# Design review: an antibody Fv against a GIY-YIG domain-containing protein

The target was a GIY-YIG domain-containing protein: MPARPTVYIMTNRPRGTLYVGVTGNLVRRVWEHRSHAMPGFTDRYNLEHLVWFEAHDRPGTAIQREKSLKRWRRQWKIELVEAHNPAWRDLWAQIAGP

The starting Fv, numbered sequentially along each chain (H: for heavy, L: for light, no prefix for the target), was: VH: QVQLQESGPGLVKPSETLSLTCTVSGFSLKDAQWHWVRQAPGKGLEWLGVIDYDGDTDYNTPFTSRLTISVDTSKNQFSLKLSSVTAADTAVYYCARAYNPYFDHWGQGTLVTVSS VL: EIVLTQSPDFQSVTPKEKVTITCRASQSVSNLLHWYQQKPDQSPKLLIKHASTLESGIPSRFSGSGSGTDFTLTINSLEAEDAATYYCQQTYIFPETFGQGTKLEIK

This is the structural model for those sequences.
């Protein structure tokens, strides 16, 4: 089954450093972040926790949503995460299960 | 109290560059994102683009080749330049503030007419 | 890009009546749908944010509802000063877009 295009937010701690990304395969992409398989921002700041994600029907929609979210002020991103995940739980277990 | 004020020439010749400045008072540019919106006479609102305080921009697709938005943090101002204008660019131009993802403050608007 | 379609384009209304304006999005915008009022020769003014939250200083006769694709602005007991053009705006998907507007005039 093809994976849905998904916008997601990674962090290192509650209200910590935030990274917004988009991917066609959320499980693989988050695994790459958690395992530091990609050099860059999330590797440098140890952004290993998935704290928010949003699946979309079309890649174009997800890309434009990510573009909007990347520009959001930090406080808006925090409020978005806390509305859906007030405890800032790492959501990896939810997406990595069988 | 936040106030936004547009300024610039009200008449621009076709093929030239439309240039406007928005002066922000009451708040630093660091507090929000800063937008340009226009409204042709008798028509609806059209979003043009956005800039944040560090100069990062995004433009609506039809304007990507002609539009430049810039910021001068020392003057607490941001500006719009629209090149190669035609009569279709005649509009009231508004600057707007987005502290949240909606426009909570608008300038008064300035009419720019493109005419020979 | 997301197209917002308002209904009606124009309505002649009687004071003290209830007025309903709709905004339909071509795809979901969650609750990131906002309403603005623009009186003749004035700049737009924020009325409703996040579909249903009334902006500070706006009279309680204004209310908003909806989520996803279908949104409604309601004016309970219309006043003469409410004659204006109303716009919805979405800020969920880049680029931000506005509806075409709904003009209310007093009979």
């Amino acid at each position: 089954m093809p994976a849905r295009p998904t916008v997601y937010i990674m962090t290192n701690r509650p209200r910590g450093t935030l990274y917004v990304g988009v991917t066609g395969n959320l499980v693989r992409r988050v695994w790459e972040h958690r395992s530091h398989a990609m050099p860059g921002f999330t590797d440098r700041y140890n952004l290993e926790h998935l704290v928010w994600f949003e699946a979309h029907d079309r890649p174009g929609t997800a890309i434009q949503r990510e573009k909007s979210l990347k520009r959001w002020r930090r406080q808006w991103k925090i409020e978005l995460v806390e509305a859906h995940n007030p405890a800032w739980r790492d959501l990896w277990a939810q997406i990595a299960g069988p | 109290q936040v106030q936004l004020q547009e300024s610039g020439p009200g008449l621009v010749k076709p093929s030239e560059t439309l240039s406007l400045t928005c002066t922000v008072s009451g708040f630093s540019l660091k507090d929000a994102q800063w937008h340009w919106v226009r409204q042709a006479p008798g028509k609806g609102l059209e979003w043009l683009g956005v800039i944040d305080y560090d100069g990062d921009t995004d433009y609506n697709t039809p304007f990507t080749s002609r539009l430049t938005i810039s910021v001068d943090t020392s003057k607490n101002q941001f500006s719009l330049k629209l090149s190669s204008v035609t009569a279709a660019d005649t509009a009231v131009y508004y600057c707007a503030r987005a502290y949240n993802p909606y426009f909570d403050h608008w300038g008064q608007g300035t009419l720019v007419t493109v005419s020979s | 890009e997301i197209v917002l379609t308002q209904s009606p384009d124009f309505q002649s209304v009687t004071p003290k009546e209830k007025v309903t304006i709709t905004c339909r999005a071509s795809q979901s915008v969650s609750n990131l749908l906002h309403w603005y009022q623009q009186k003749p020769d004035q700049s737009p003014k924020l009325l409703i944010k996040h579909a249903s939250t009334l902006e500070s200083g706006i009279p309680s006769r204004f209310s908003g509802s909806g989520s996803g694709t279908d949104f409604t602005l309601t004016i309970n007991s219309l006043e003469a000063e409410d004659a204006a053009t109303y716009y919805c705006q979405q800020t969920y998907i880049f680029p931000e877009t506005f509806g075409q507007g709904t003009k209310l005039e007093i009979k």

All structures here were predicted, and every verdict on binding came from a computed interface score, not an experiment.

## 1. H:Y53P, H:D56E and H:N100F

The mutant combining H:Y53P, H:D56E and H:N100F was far inferior to the starting design by the score. In CDR-H2, H:D56 had held target R71 through a salt bridge and a backbone hydrogen bond, while H:Y53 had made no steady contact. In CDR-H3, H:N100 had only grazed target W76. The mutant could not be placed reliably on the target, so its contacts offered no explanation.

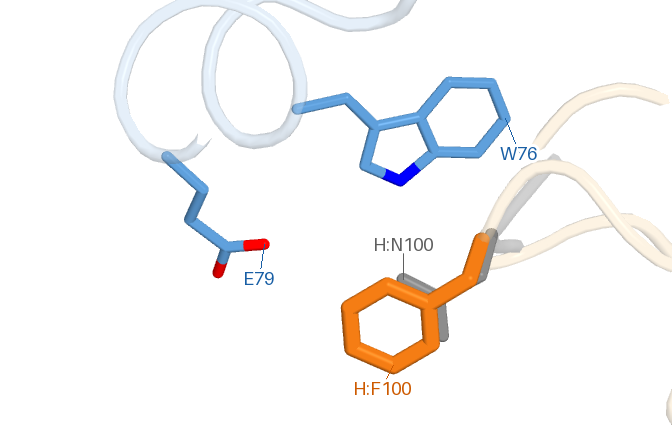
H:N100F near target W76 and E79, with the old side chain gray, the new one orange and the target's residues blue. Each close-up shows one of several predicted models, with close polar atoms joined by dashes; a bond that most other predictions lack is treated as absent in the text.

## 2. H:D56S, H:N100G and L:I93G

Together, H:D56S, H:N100G and L:I93G were superior by the score, and this mutant became the working design. H:S56 replaced the salt bridge to target R71 with a hydrogen bond and kept its backbone bond. H:G100 still brushed W76, while L:G93 in CDR-L3 gave up the isoleucine's packing against Q64 and R65. H:Y99 lost its backbone bond to R73.

These losses did not explain the gain. The glycines may have let their loops settle more comfortably, but no mutation was tested alone.

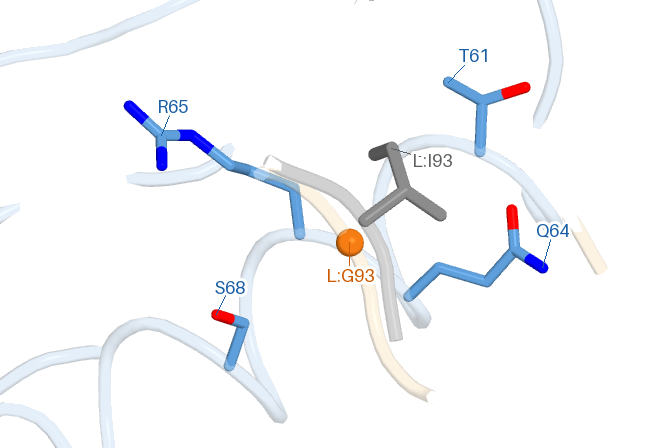
L:I93G beside target T61, Q64, R65 and S68.

## 3. H:D52K and L:L32D

H:D52K with L:L32D scored as far inferior to the working design. Reversing the charge at H:52 in CDR-H2 turned a salt bridge with target R71 into packing between two positive side chains, and H:S56 and H:T57 lost their hydrogen bonds to that arginine. In CDR-L1, L:D32 traded packing against W72 for a salt bridge with R65.

New contacts, including a salt bridge from L:E96 to R71, did not compensate. Disruption around R71 and the loss of a nonpolar partner for W72 were both plausible causes.

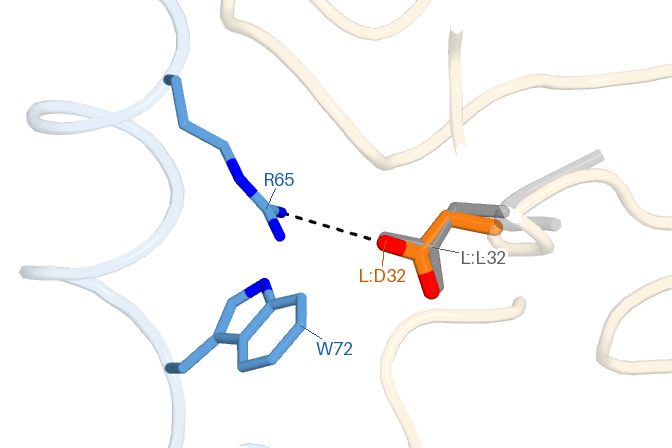
L:L32D with target R65 and W72.

## 4. H:Y53D and H:T57A

The score rated H:Y53D plus H:T57A superior, and both joined the working design. Neither tyrosine nor aspartate at H:53 made steady contact with the target. H:A57 lay at the edge of R71, without the backbone hydrogen bond that threonine had made. The contacts therefore left the gain unexplained, although extra negative charge in CDR-H2 may have suited the basic surface around R71 and R73.

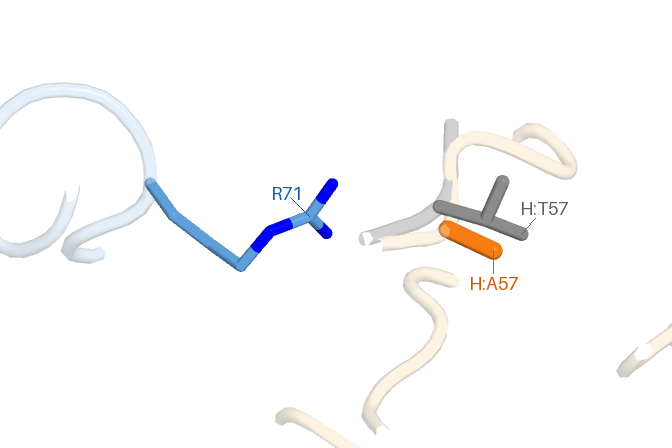
H:T57A next to target R71.

## 5. H:S56T and L:Y92W

Pairing H:S56T with L:Y92W gave a mutant that was inferior by the score. H:T56 kept the backbone bond to target R71 but lost the side-chain one. In CDR-L3, L:Y92 had hydrogen-bonded to E54 and rested against E54, H56 and R65. Tryptophan packed against H56, T61 and R65 and kept the backbone bond to S68, but no longer engaged E54. Each seemingly conservative mutation thus removed a hydrogen bond, and either loss could have mattered.

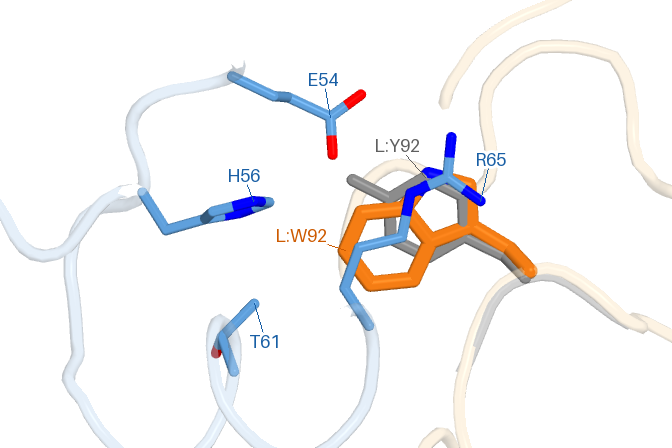
L:Y92W among target E54, H56, T61 and R65.

## 6. H:D58Q and H:A98Y

By the score, H:D58Q with H:A98Y was far inferior. H:D58 in CDR-H2 had formed salt bridges with target K67 and R71, while H:A98 in CDR-H3 had made only slight contact with W76. No dependable arrangement was predicted for the mutant. Neutral glutamine could not have supplied those salt bridges, and tyrosine may have lacked room, but both explanations remained inferences.

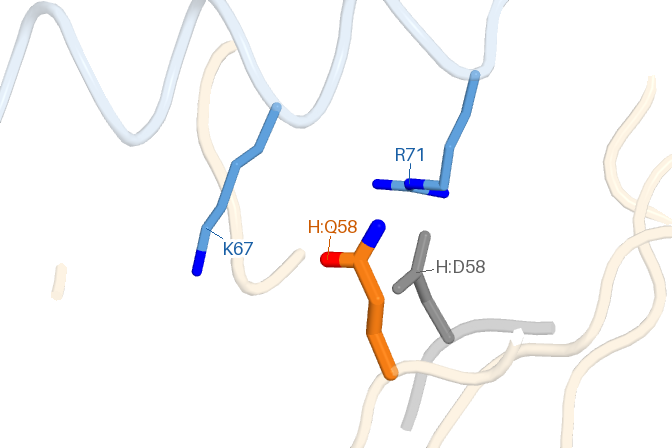
H:D58Q with target K67 and R71.

## 7. H:S56W, H:D58Y and H:Y99W

The aromatic set H:S56W, H:D58Y and H:Y99W also proved far inferior by the score. H:S56 and H:D58 had been small polar partners of target R71, and H:Y99 had bonded to W76 through its backbone. The new complex was too uncertain for contacts to be read. Large rings may have crowded the arginine's site, which had also lost a negative charge.

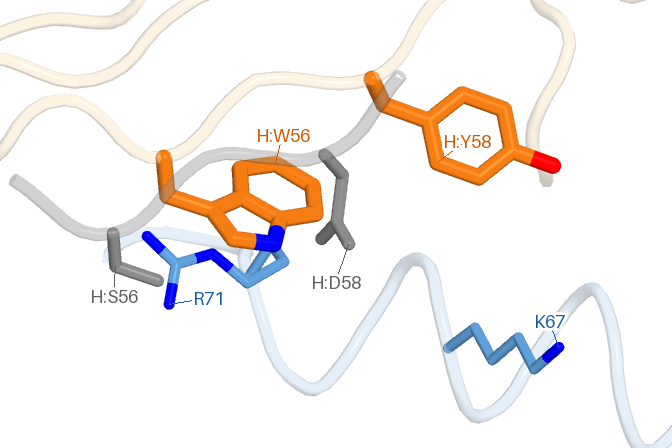
H:S56W and H:D58Y near target K67 and R71.

## 8. H:D58R, L:G93R and L:F94Y

Introducing H:D58R, L:G93R and L:F94Y produced a far inferior score. Beforehand, H:D58 had paired with target K67 and R71, L:G93 had skimmed Q64, R65 and S68, and L:F94 had packed against K67 while sharing a backbone hydrogen bond with Q64. The mutant had no trustworthy placement. Repulsion was a reasonable guess, since both new arginines occupied positions that had faced basic target residues.

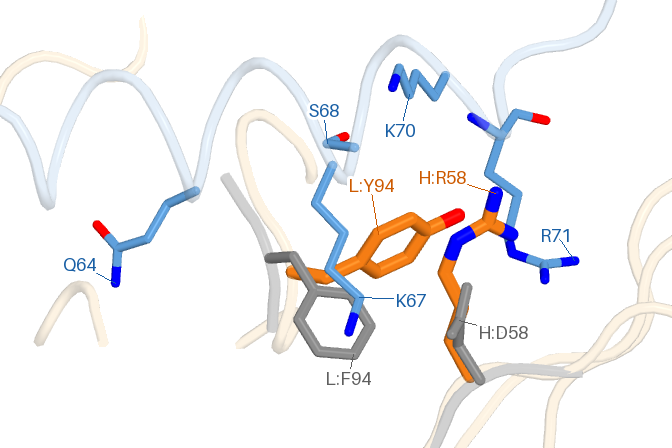
H:D58R and L:F94Y, overlaid on the earlier design's pose, with target Q64, K67, S68, K70 and R71.

## 9. H:A57L and H:G100D

The H:A57L and H:G100D mutant was inferior by a wide margin in score. H:L57 made a backbone hydrogen bond to target R71, but H:D52 lost its salt bridge and H:S56 its hydrogen bonds to the same residue. Where glycine had lightly touched W76, H:D100 put a negative charge close to E79. A new salt bridge between H:D53 and R73 apparently could not offset the repulsion, the looser hold on R71, or both.

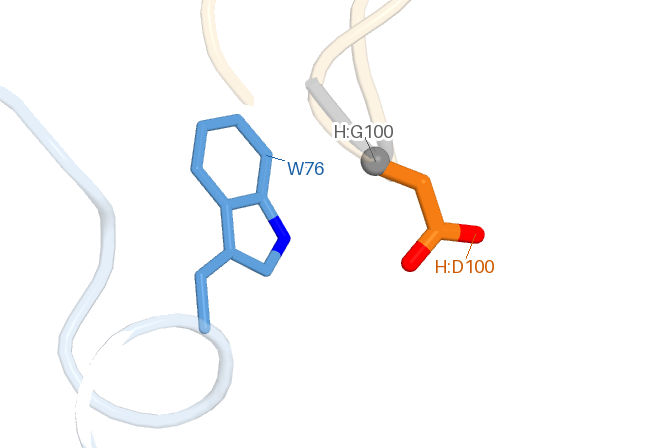
H:G100D beside target W76.

## 10. L:L32N, L:Y92F and L:G93I

The light-chain mutations L:L32N, L:Y92F and L:G93I were jointly far inferior by the score. Polar L:N32 only brushed target R65 and W72, where leucine had packed against the tryptophan. L:F92 retained the ring's packing but lost the hydrogen bonds to E54 and S68. L:I93 restored the starting contacts with Q64 and R65.

Elsewhere, H:Y99 gained contacts with R73 and L:Q27 with T61. Those additions seemed to be worth less than what had been given up.

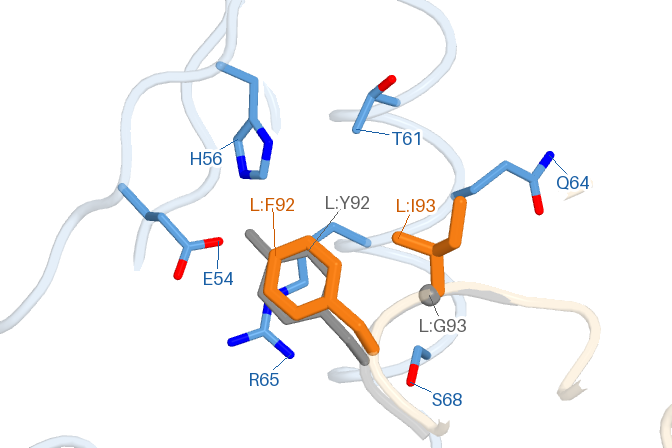
L:Y92F and L:G93I with target E54, H56, T61, Q64, R65 and S68.

## 11. L:L32Y and L:Y92F

L:L32Y combined with L:Y92F scored as inferior to the working design. L:Y32 packed against target W72, as leucine had. L:F92 still lay against E54, H56 and R65, but its backbone bonded to R65 instead of S68, and it had no hydroxyl to offer E54. That hydrogen bond had also disappeared in mutants 5 and 10, which suggested that it mattered, although other mutations accompanied its loss each time.

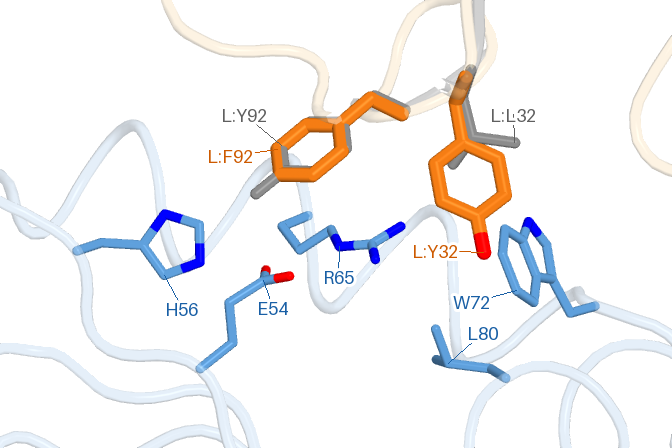
L:Y92F and L:L32Y with target E54, H56, R65, W72 and L80.

## 12. H:Y99T and L:L32V

With H:Y99T and L:L32V, the mutant was superior by the score and became the working design. Both smaller residues preserved the existing contacts: H:T99 bonded to target W76 through its backbone, and L:V32 packed against W72. H:Q33 in CDR-H1 gained packing against R73.

A backbone bond did not require an aromatic side chain, and valine still offered the tryptophan a nonpolar surface. Trimming may have allowed a closer fit, though neither mutation could be credited separately.

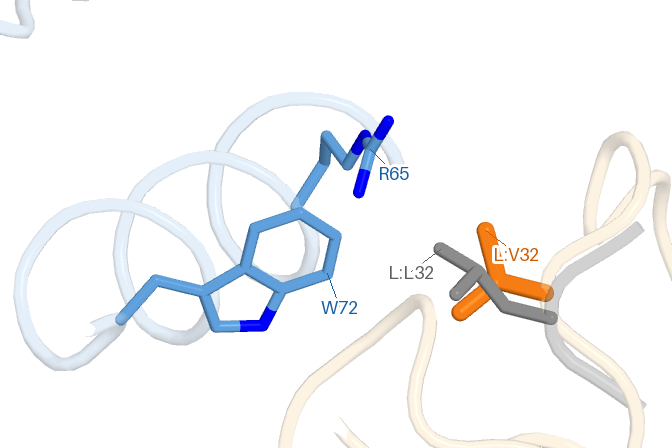
L:L32V near target R65 and W72.

## 13. H:I51Y and H:G100R

A far inferior score followed H:I51Y and H:G100R. In CDR-H2, H:Y51 lost the isoleucine's marginal contact with target R71. H:R100 reached E79 to form a salt bridge, and H:D53 gained one with R73. However, H:D52 lost its salt bridge with R71, and L:F94 lost a backbone hydrogen bond to Q64. As in mutant 9, new charge pairing elsewhere appeared to be a poor substitute for the H:D52 pairing.

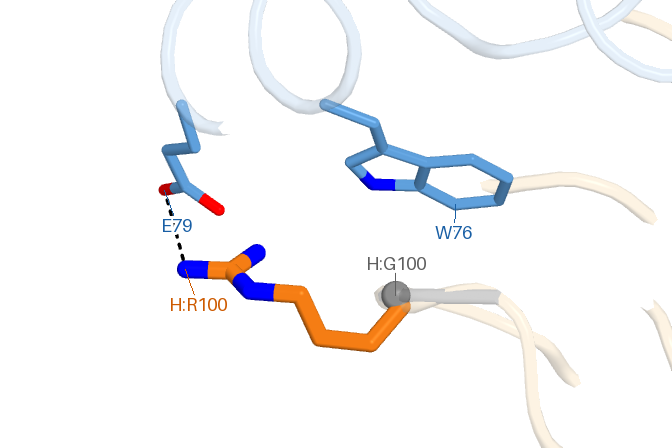
H:G100R with target W76 and E79.

## 14. H:G100F, L:Y92F and L:G93I

The combination of H:G100F, L:Y92F and L:G93I was far inferior by the score. The glycines had sat lightly against the target, H:G100 at W76 and L:G93 at Q64, R65 and S68, while L:Y92 had hydrogen-bonded to E54. The prediction gave no reliable complex to compare. Added bulk in both loops and the missing hydroxyl were possible causes, consistent with earlier mutants at these positions.

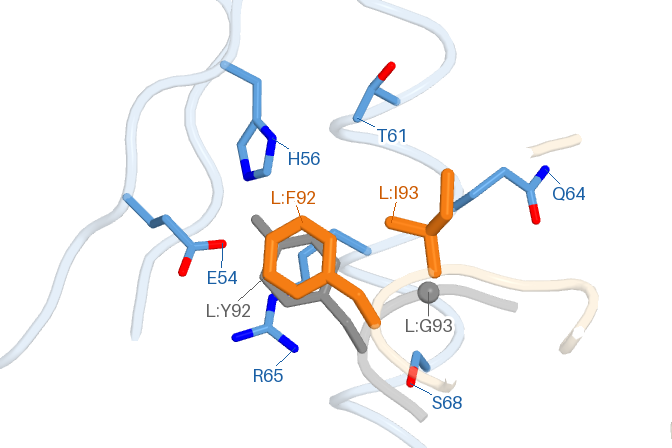
L:Y92F and L:G93I alongside target E54, H56, T61, Q64, R65 and S68.

## 15. H:D52G and L:V32I

H:D52G together with L:V32I came out inferior by the score. H:G52 scarcely reached target R71, so the salt bridge was gone, and H:Q33 switched its hydrogen bond from the arginine's backbone to its side chain. L:I32 packed against W72 as valine had. The missing salt bridge seemed the likelier cause, though isoleucine's extra bulk could not be excluded.

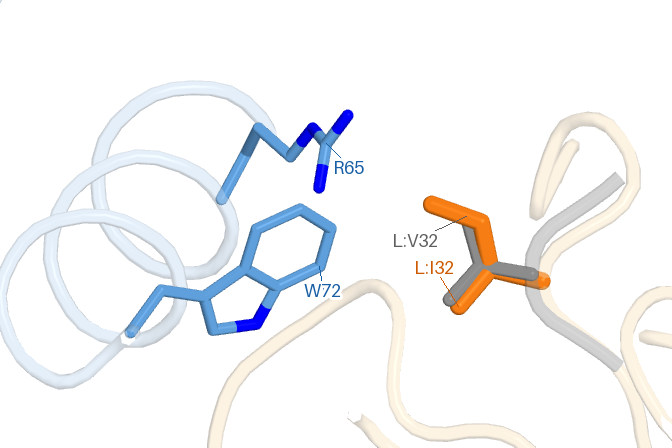
L:V32I beside target R65 and W72.

## 16. H:D31I and L:F94L

The score rated H:D31I with L:F94L inferior, leaving the working design unchanged. In CDR-H1, both aspartate and isoleucine at H:31 only grazed target R73. L:L94 packed against K67 and S68 and kept a hydrogen bond to Q64, but lost the backbone-to-backbone bond with that residue. H:Q33 gained packing against R71, and L:I2 against Q64. Phenylalanine may have positioned CDR-L3 better, or removing an acid near R73 may have been costly.

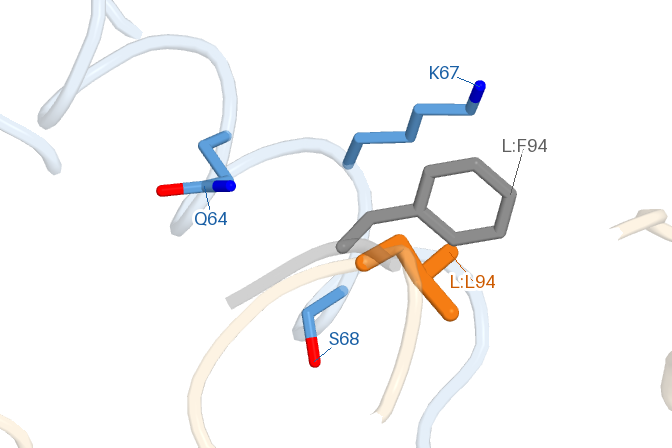
L:F94L with target Q64, K67 and S68.

## The final design

Mutant 12 was the best overall: VH: QVQLQESGPGLVKPSETLSLTCTVSGFSLKDAQWHWVRQAPGKGLEWLGVIDDDGSADYNTPFTSRLTISVDTSKNQFSLKLSSVTAADTAVYYCARATGPYFDHWGQGTLVTVSS VL: EIVLTQSPDFQSVTPKEKVTITCRASQSVSNVLHWYQQKPDQSPKLLIKHASTLESGIPSRFSGSGSGTDFTLTINSLEAEDAATYYCQQTYGFPETFGQGTKLEIK

It carried H:Y53D, H:D56S, H:T57A, H:Y99T, H:N100G, L:L32V and L:I93G. It was far superior to the starting design by the score, and its interface was predicted with confidence.

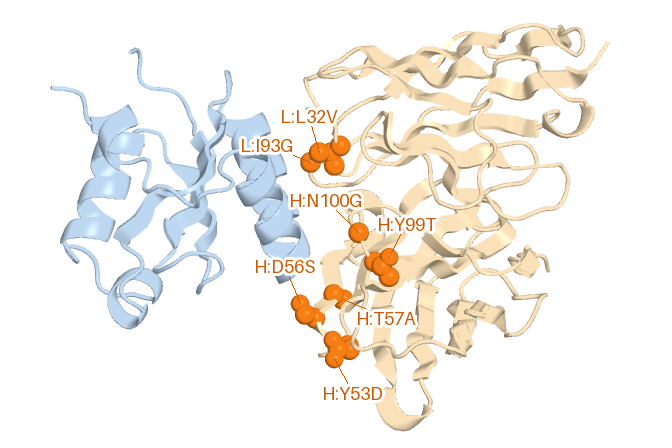
The whole final complex, with the target pale blue, the binder pale orange and the side chains that differ from the start as orange spheres.

## What the predictions favored

The predictions favored an acidic, polar site around target R71. H:D52 and H:D58 supplied salt bridges, H:S56 and H:Q33 supplied hydrogen bonds, and H:V50 packed against the arginine. Every mutant that replaced either aspartate was inferior by the score.

Around target W72 and W76, compact residues were preferred: nonpolar L:V32 and H:P101 for packing, H:T99 with its backbone bond, and glycine at H:100. In CDR-L3, predicted binding was best with tyrosine at L:92 to reach E54 and cover H56 and R65, glycine at L:93, and phenylalanine at L:94 against K67. That loop's backbone bonded to Q64 and S68 on the target helix.

Because mutations always came in groups, these preferences remained inferences. The predictions argued against positive charge at H:52 or H:58, side chains larger than serine at H:56, bulky or charged residues at H:100 and L:93, small polar residues at L:32, and removing the hydroxyl of L:Y92.